Designing an antibody against a DUF3055 domain-containing protein

The target is a DUF3055 domain-containing protein from Alicyclobacillaceae: MQDDALMYEELESTETRYVGYIGEKDRLDFVITRTAHFYGKKLVACLQTRRIAILDANEAEDPELLVELFDIDTHEAYSLANFLSGRLSV

The starting antibody Fv, numbered sequentially along each chain, is: VH: QVQLVQSGGEVKKPGASVKVSCKASGYTYNTFDASWVRQAPGQGLEWMGWILPVLRDIKYAQKVQGRVSMTIDTHTSTANMELRSLRSDDTAVYYCAKVSVAFVGTKLLPVMNVWGQGTTVTVSS VL: DVVMTQSPLSLPVTLGQPASISCRSSQSVVYLGTNVFLSWFQQRPGQSPRRLIYKGSERASGVPDRFSGSGSGTDFTLKISRVEAEDVGVYYCMQTLYLPITFGGGTKVEIK

This is the structural model for those sequences.
């Protein structure tokens, strides 16, 4: 039998940061993977909302984009934007 | 913040080609994901397609399939849309939009919150 | 393709009065219960589209609170509680759940 489900397979050693954020109301945990796969953008997962975005620091400066991408409360997003942008710049 | 600056307006004859460029200004990354939308005079907005390098994905709307090519110049952070075999009903303002990408279940969430100023293309005999 | 039907096509309003614009999709643009793939845009004469509402009901930055969005599934409404002169323009709904991305036909808001 032949398995035709594989589209691609790549191996990469990466740096992954686990970042806990304490907001006004909520705890948000992010997993941030540095990778060459996304042209300098990072893979960012919000554990609480189960949203995954391909994101750069410029995009993270926009709190409303963070609300939309990560499905988080608007009030949390304004303080999160400064924090997350800084973590994506390193 | 990021601004999308598009190339200037053009007047073309039927059968010619047009290339519209869209440069991300104030953006330090060498590529971006771009969507193209056009608007004929006095009419609504029509999605033409997108190019998403981060996903290796290019999609064209059926109406322009076969006549359109979308590329990104990574050296200049410039998206380009070329439309060939122009017809008079291709007269429109052409907009680029930056796409930000997330995933919800098995669906792509494409966020188009940054738009260029538009490029007027006039096709006349 | 998902067809987005707006009504009315033309909406003359008196300054200071409310306006209401309807958008209906040919299939649901809500995914996994609560994920709404519906945005509203304003296009003033001679300008690029400007996003007013995302996720069906969330106001974009810099958008006055007289604008509100509501609805779910296939039926969505944009309301302007008190129309001002600068609200003249064409309003579009857009869905992004299915390709091709599709827009409503537009609603032209004019001052009577």
């Amino acid at each position: 039998m032949q398995d035709d489900a594989l589209m691609y397979e790549e191996l990469e050693s990466t740096e992954t940061r686990y970042v806990g954020y304490i907001g006004e109301k909520d705890r948000l945990d992010f997993v941030i993977t540095r990778t060459a796969h996304f042209y300098g953008k990072k893979l960012v997962a919000c554990l609480q909302t189960r949203r995954i975005a391909i994101l750069d620091a410029n995009e993270a400066e926009d709190p409303e984009l963070l609300v939309e991408l990560f499905d988080i409360d608007t009030h949390e997003a304004y303080s999160l934007a400064n924090f997350l942008s800084g973590r994506l710049s390193v | 913040q990021v601004q999308l600056v598009q190339s200037g307006g053009e007047v073309k004859k039927p059968g010619a080609s047009v290339k519209v460029s869209c440069k991300a200004s104030g953006y330090t990354y060498n590529t971006f994901d771009a969507s193209w939308v056009r608007q004929a005079p006095g009419q609504g907005l029509e999605w033409m397609g997108w190019i998403l390098p981060v996903l290796r994905d290019i999609k064209y709307a059926q109406k322009v399939q076969g006549r359109v090519s979308m590329t990104i110049d990574t050296h200049t952070s410039t998206a380009n849309m070329e439309l060939r075999s122009l017809r008079s009903d291709d007269t429109a303002v052409y907009y680029c939009a930056k796409v930000s990408v997330a995933f919800v279940g098995t669906k792509l969430l494409p966020v188009m919150n940054v738009w260029g100023q538009g490029t007027t293309v006039t096709v006349s005999s | 393709d998902v067809v987005m039907t707006q009504s009315p096509l033309s909406l003359p309003v008196t300054l200071g009065q409310p306006a209401s614009i309807s958008c209906r999709s040919s299939q649901s643009v809500v995914y996994l219960g609560t994920n709404v793939f519906l945005s509203w845009f304003q296009q003033r004469p001679g300008q690029s589209p400007r996003r007013l509402i995302y996720k069906g009901s969330e106001r974009a930055s810099g958008v006055p609170d007289r604008f509100s969005g509501s609805g779910s599934g296939t039926d969505f409404t944009l309301k302007i509680s008190r129309v001002e002169a600068e609200d003249v323009g064409v309003y579009y709904c857009m869905q992004t759940l299915y390709l091709p991305i599709t827009f409503g036909g537009g609603t032209k808001v004019e001052i009577k």

All structures and binding outcomes here are computed, not measured.

Q: VH Lys98 forms a salt bridge with target Glu59 near the like-charged target Lys41, and VH Val101 shares a backbone hydrogen bond with target Ile54. With VH K98N+V101L, would you expect a stronger or weaker binder?

A: Far weaker, by prediction. No reliable bound arrangement emerges, so the new contacts are unknown. Losing the salt bridge may hurt, but the two mutations cannot be separated.

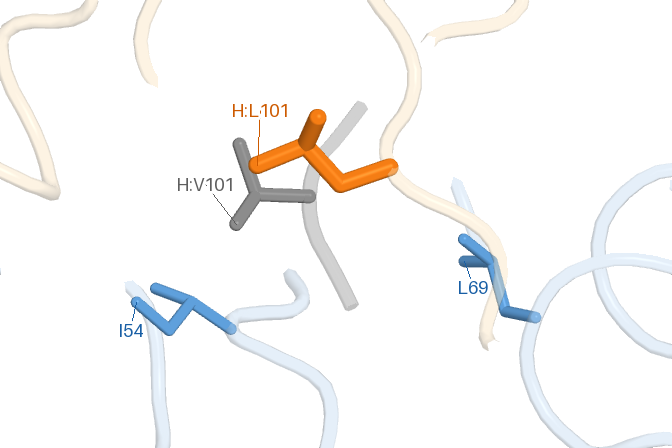
VH V101L, overlaid on the earlier pose near target Ile54 and Leu69, with the old side chain gray, the new one orange and target residues blue. In every panel, a dashed line is a polar contact in that particular model; the discussion ignores those that don't recur across predictions.

Q: Besides VH Val101 at target Ile54, the starting design rests VH Val111 against target Leu65, Glu68 and Leu69. Statement: VH V101F+V111N would impair recognition. True?

A: True, predicted recognition is severely impaired, and again the antibody cannot be placed with certainty. Asparagine probably suits the leucines poorly, and phenylalanine may be too bulky.

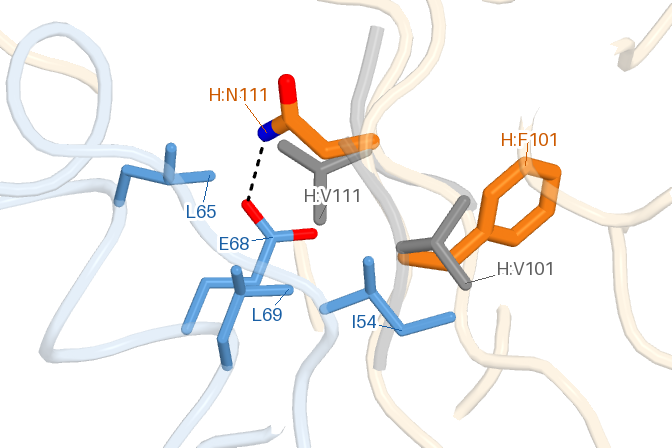
VH V101F+V111N with target Ile54, Leu65, Glu68 and Leu69.

Q: VH Ala102 touches target Ala53 and Leu69, while VL Asn35 hydrogen-bonds to target Arg51. Does VH A102M + VL N35H outperform the starting design?

A: No, it is predicted to underperform badly. Histidine keeps the hydrogen bond, but methionine holds Leu69 and loses Ala53. The space between these target residues may fit only a small side chain.

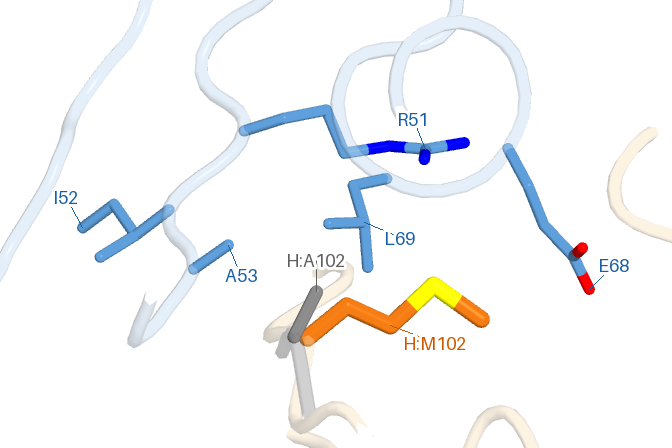
VH A102M among target Arg51, Ile52, Ala53, Glu68 and Leu69.

Q: VH Phe103 makes a backbone hydrogen bond with target Ile52 and leans on target Ile54, while VH Val111 covers target Leu65, Glu68 and Leu69. How does VH F103G+V111I alter recognition?

A: Predicted recognition worsens greatly. Isoleucine keeps valine's partners and glycine keeps the backbone bond, but target Ile54 loses both the ring and its bond to VH Val101. Other contacts slip too, perhaps because flexible glycine loosens CDR-H3.

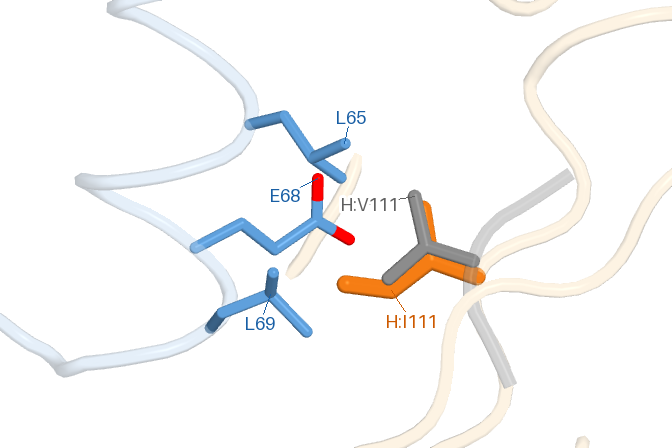
VH V111I against target Leu65, Glu68 and Leu69.

Q: VH Val54 touches target Ile54, and VL Tyr54 lies along target Glu64, Val67 and Glu68. Does VH V54L + VL Y54N make the association less stable?

A: Yes, the modelled association is less stable. Leucine reaches further, adding target Phe38, Tyr39 and Lys41, while asparagine retains only Glu68. Crowding by leucine or loss of the ring against the target helix could be responsible.

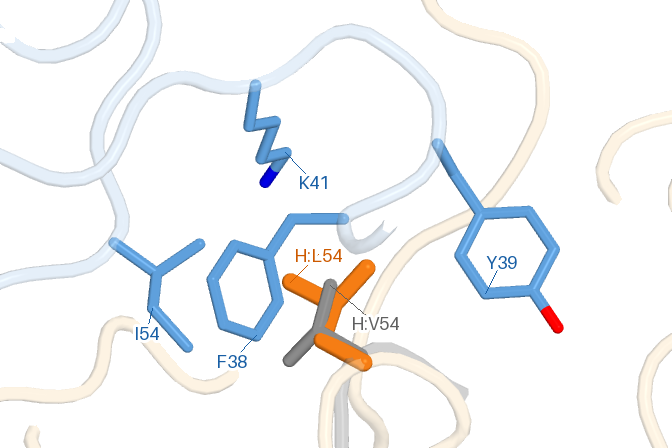
VH V54L with target Phe38, Tyr39, Lys41 and Ile54.

Q: VH Tyr29 touches target Gly40 and Asp56 and hydrogen-bonds to the backbone of target Ala57, whereas VL Thr34 has no lasting contact. A colleague thinks VH Y29F + VL T34V binds more poorly than the starting design. Do you agree?

A: No, it is predicted to bind more strongly. Neither new residue touches the target consistently, so the contacts do not explain the gain. Both mutations are carried forward in the best design so far.

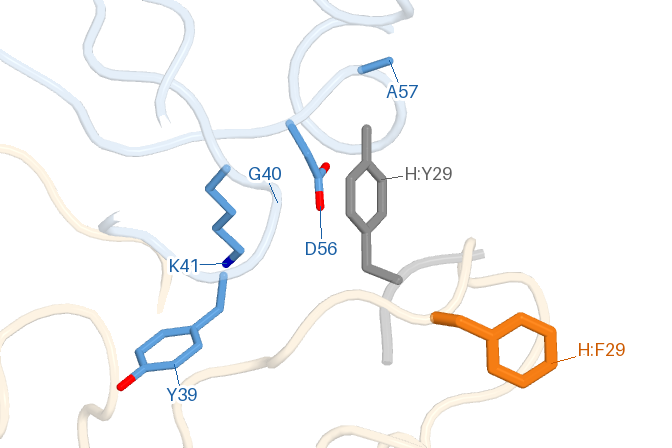
VH Y29F near target Tyr39, Gly40, Lys41, Asp56 and Ala57.

Q: VH Ala102 still meets target Ala53 and Leu69, and VL Tyr54 meets target Glu64, Val67 and Glu68. Would VH A102M + VL Y54F give a stronger or weaker binder?

A: Weaker than the best design so far, the prediction says. Phenylalanine preserves tyrosine's contacts, while methionine again loses Ala53. That repetition makes methionine the likelier cause, although it is never tested alone.

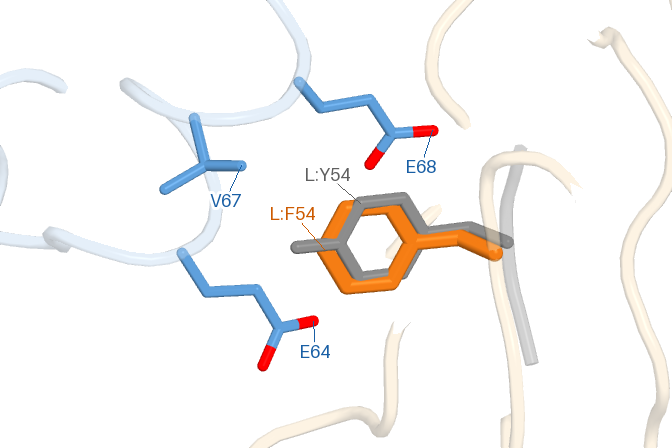
VL Y54F along target Glu64, Val67 and Glu68.

Q: VH Pro53 sits against target Tyr39, and VH Val101 pairs its backbone with target Ile54. Statement: VH P53K+V101I would impair recognition. True?

A: Not true; predicted recognition improves, and both mutations are kept. The contacts stay the same, leaving the reason uncertain. Isoleucine, like valine, branches next to the backbone and favors an extended strand, which may suit this pairing better than the leucine or phenylalanine tried earlier.

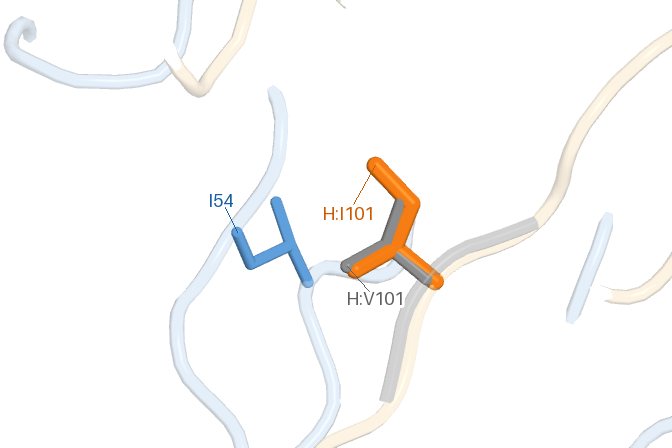
VH V101I beside target Ile54.

Q: VH Tyr27 hydrogen-bonds to target Asp56 and touches target Asn58, while VH Asp33 only grazes target Lys41. Does VH Y27W+D33E outperform the best design so far?

A: No, they are predicted to perform alike, and neither mutation is kept. Tryptophan trades Asp56 for target Glu59 while retaining Asn58, possibly an even exchange. The longer glutamate still hardly engages Lys41.

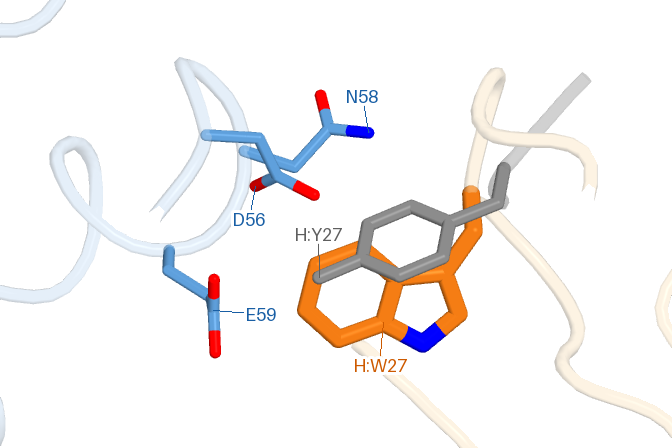
VH Y27W with target Asp56, Asn58 and Glu59.

Q: VH Val54 now contacts target Phe38 and Ile54. VH Phe103 contacts target Ile52 and Ile54, with a backbone bond to the former. How does VH V54A+F103Y alter recognition?

A: Predicted recognition improves, and this becomes the best design so far. Alanine keeps only Phe38, and tyrosine only the backbone bond. However, VH Asp33 gains a salt bridge with target Lys41, VH Leu55 shifts from target Ile54 to Phe38, and VH Arg56 bonds to the backbone of target His37. The smaller alanine may let CDR-H2 settle against this target loop, though tyrosine could contribute.

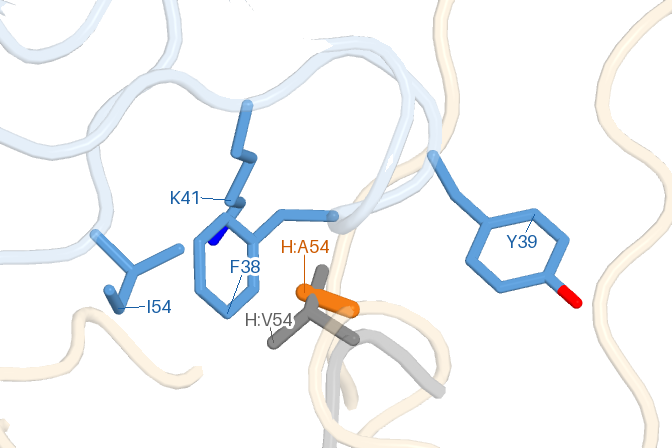
VH V54A with target Phe38, Tyr39, Lys41 and Ile54.

Q: VH Ala54 touches target Phe38, and VH Val104 touches target Arg51. Does VH A54T+V104S make the association less stable?

A: Yes, computed stability falls. Threonine adds target Ile54 and serine keeps Arg51, but VH Arg56 loses its salt bridge with target Glu10 and a hydrogen bond to target His37. VH Ile101 also loses its side-chain contact with target Ile54. A branched residue at VH 54 may push the loop out of position.

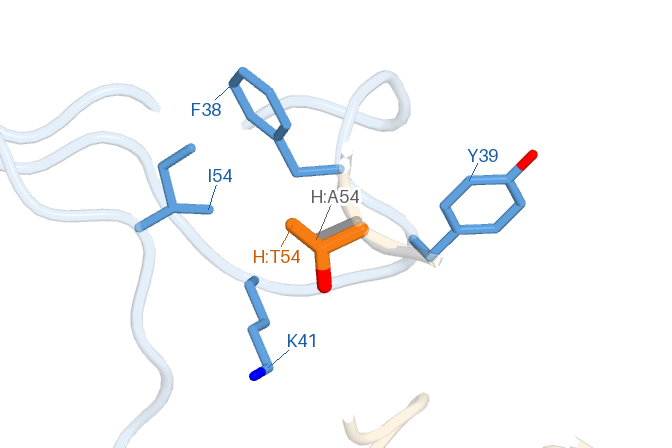
VH A54T with target Phe38, Tyr39, Lys41 and Ile54.

Q: VH Ala54 rests on target Phe38, and VH Lys98 makes its salt bridge with target Glu59. My colleague expects VH A54G+K98Q to bind more poorly than the best design so far. What is your opinion?

A: The prediction agrees, by a wide margin. Glycine only brushes target His37, Phe38 and Tyr39, and glutamine offers Glu59 a neutral hydrogen bond. VH Ile101 and Val111 lose nonpolar contacts too. Both candidates lacking Lys98 fare very poorly, suggesting its charge matters, though each carries a second mutation.

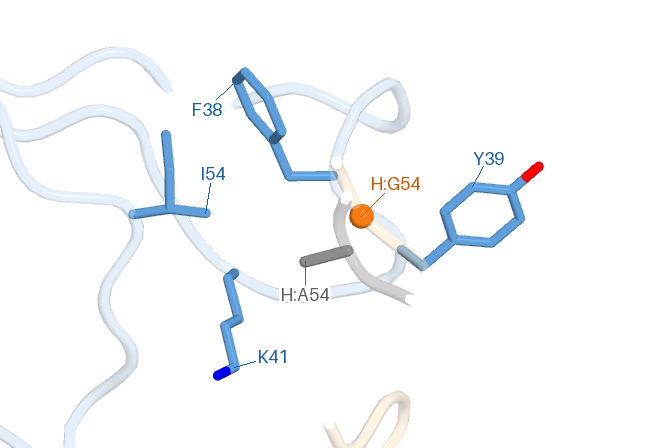
VH A54G with target Phe38, Tyr39, Lys41 and Ile54.

Q: VH Tyr27 engages target Asp56 and Asn58, and VH Tyr103 pairs its backbone with target Ile52. Would you call VH Y27W+Y103S a stronger or weaker binder?

A: Weaker, as modelled. Tryptophan keeps only Asn58. Serine retains the backbone pairing and adds a hydrogen bond to Ile52, yet the VH Ile101 side chain leaves target Ile54. Since tryptophan was tolerated earlier, the missing ring at VH 103 is the likelier cause; it may help shape the loop.

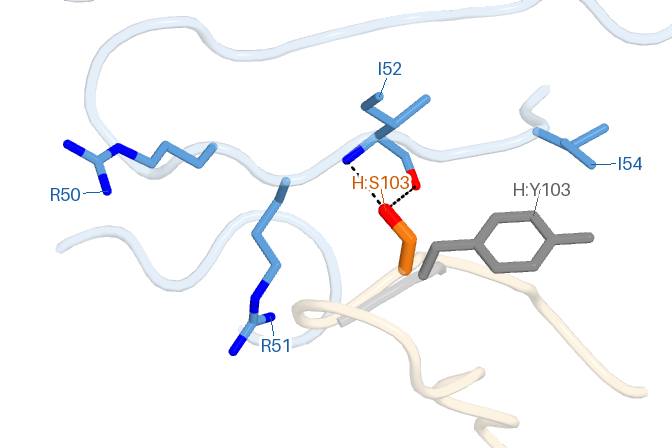
VH Y103S near target Arg50, Arg51, Ile52 and Ile54.

Q: VH Asp33 forms a salt bridge with target Lys41, and VL Tyr54 now touches only target Glu68. Statement: VH D33N + VL Y54F would impair recognition. True?

A: Not true; predicted recognition stays about level, and the mutations are not kept. Asparagine scarcely reaches Lys41, while phenylalanine covers target Glu64, Val67 and Glu68. The changes may offset each other, or both may matter little.

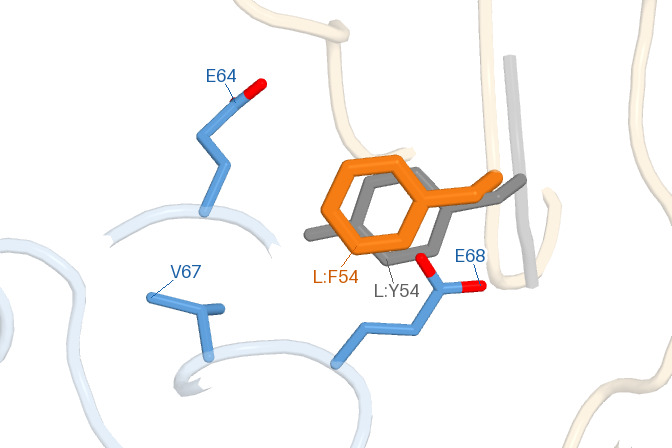
VL Y54F against target Glu64, Val67 and Glu68.

Q: VH Asn30 has no persistent target contact, and VH Leu55 touches target Phe38. Does VH N30Y+L55V outperform the best design so far?

A: No, their predicted binding is similar, so nothing is carried forward. Tyrosine finds no steady partner, and valine keeps Phe38, although VH Ala54 loses it. Either nonpolar side chain seems adequate at VH 55.

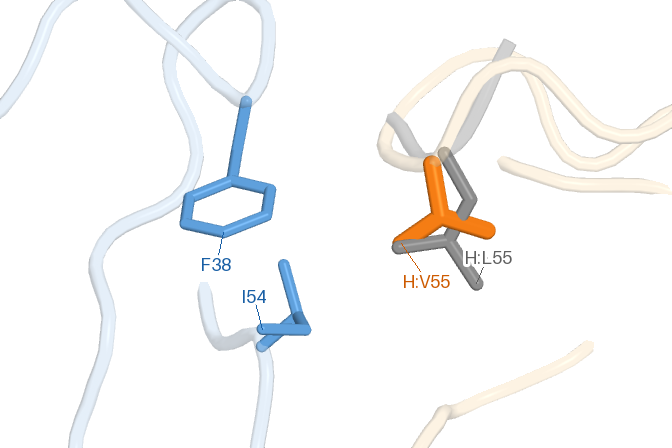
VH L55V near target Phe38 and Ile54.

The best design overall combines VH Y29F+P53K+V54A+V101I+F103Y with VL T34V. It has a confidently modelled interface and is predicted to bind far better than the start.

Its sequence is: VH: QVQLVQSGGEVKKPGASVKVSCKASGYTFNTFDASWVRQAPGQGLEWMGWILKALRDIKYAQKVQGRVSMTIDTHTSTANMELRSLRSDDTAVYYCAKVSIAYVGTKLLPVMNVWGQGTTVTVSS VL: DVVMTQSPLSLPVTLGQPASISCRSSQSVVYLGVNVFLSWFQQRPGQSPRRLIYKGSERASGVPDRFSGSGSGTDFTLKISRVEAEDVGVYYCMQTLYLPITFGGGTKVEIK

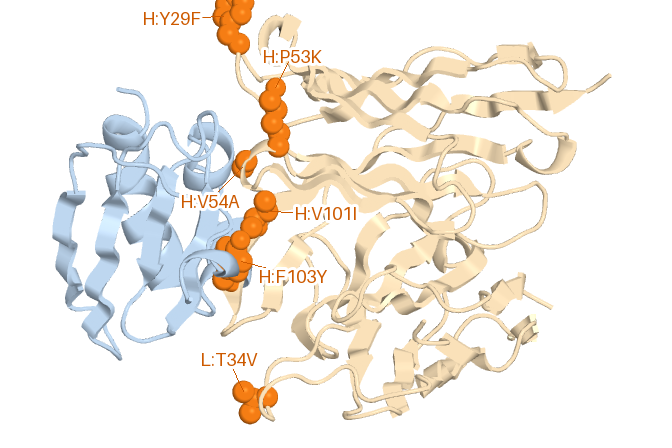
The final complex, with the target pale blue, the antibody pale orange and side chains differing from the start as orange spheres.

Because mutations come in pairs, preferences at single positions remain inferences. The predictions favor a CDR-H3 that pairs its backbone with the target strand at Ile52 and Ile54, using valine or isoleucine at VH 101, small alanine at VH 102 and an aromatic ring at VH 103. They also favor nonpolar VH Val111 against target Leu65 and Leu69, and positive VH Lys98 facing target Glu59.

At the target loop from His37 to Tyr39, alanine appears the best size at VH 54, beside leucine or valine at VH 55 and with VH Arg56 reaching target Glu10. On the target helix, the favored designs keep a ring at VL 54, and the final one has salt bridges from VL Arg51 and Lys55 to target Glu68 and Asp71.

The predictions argue against removing the charge at VH 98, methionine at VH 102, glycine or serine at VH 103, asparagine at VH 111 or VL 54, and either glycine or added bulk at VH 54. Extra contacts at a mutated residue are a poor guide here; what happens to its neighbors' contacts seems to matter too.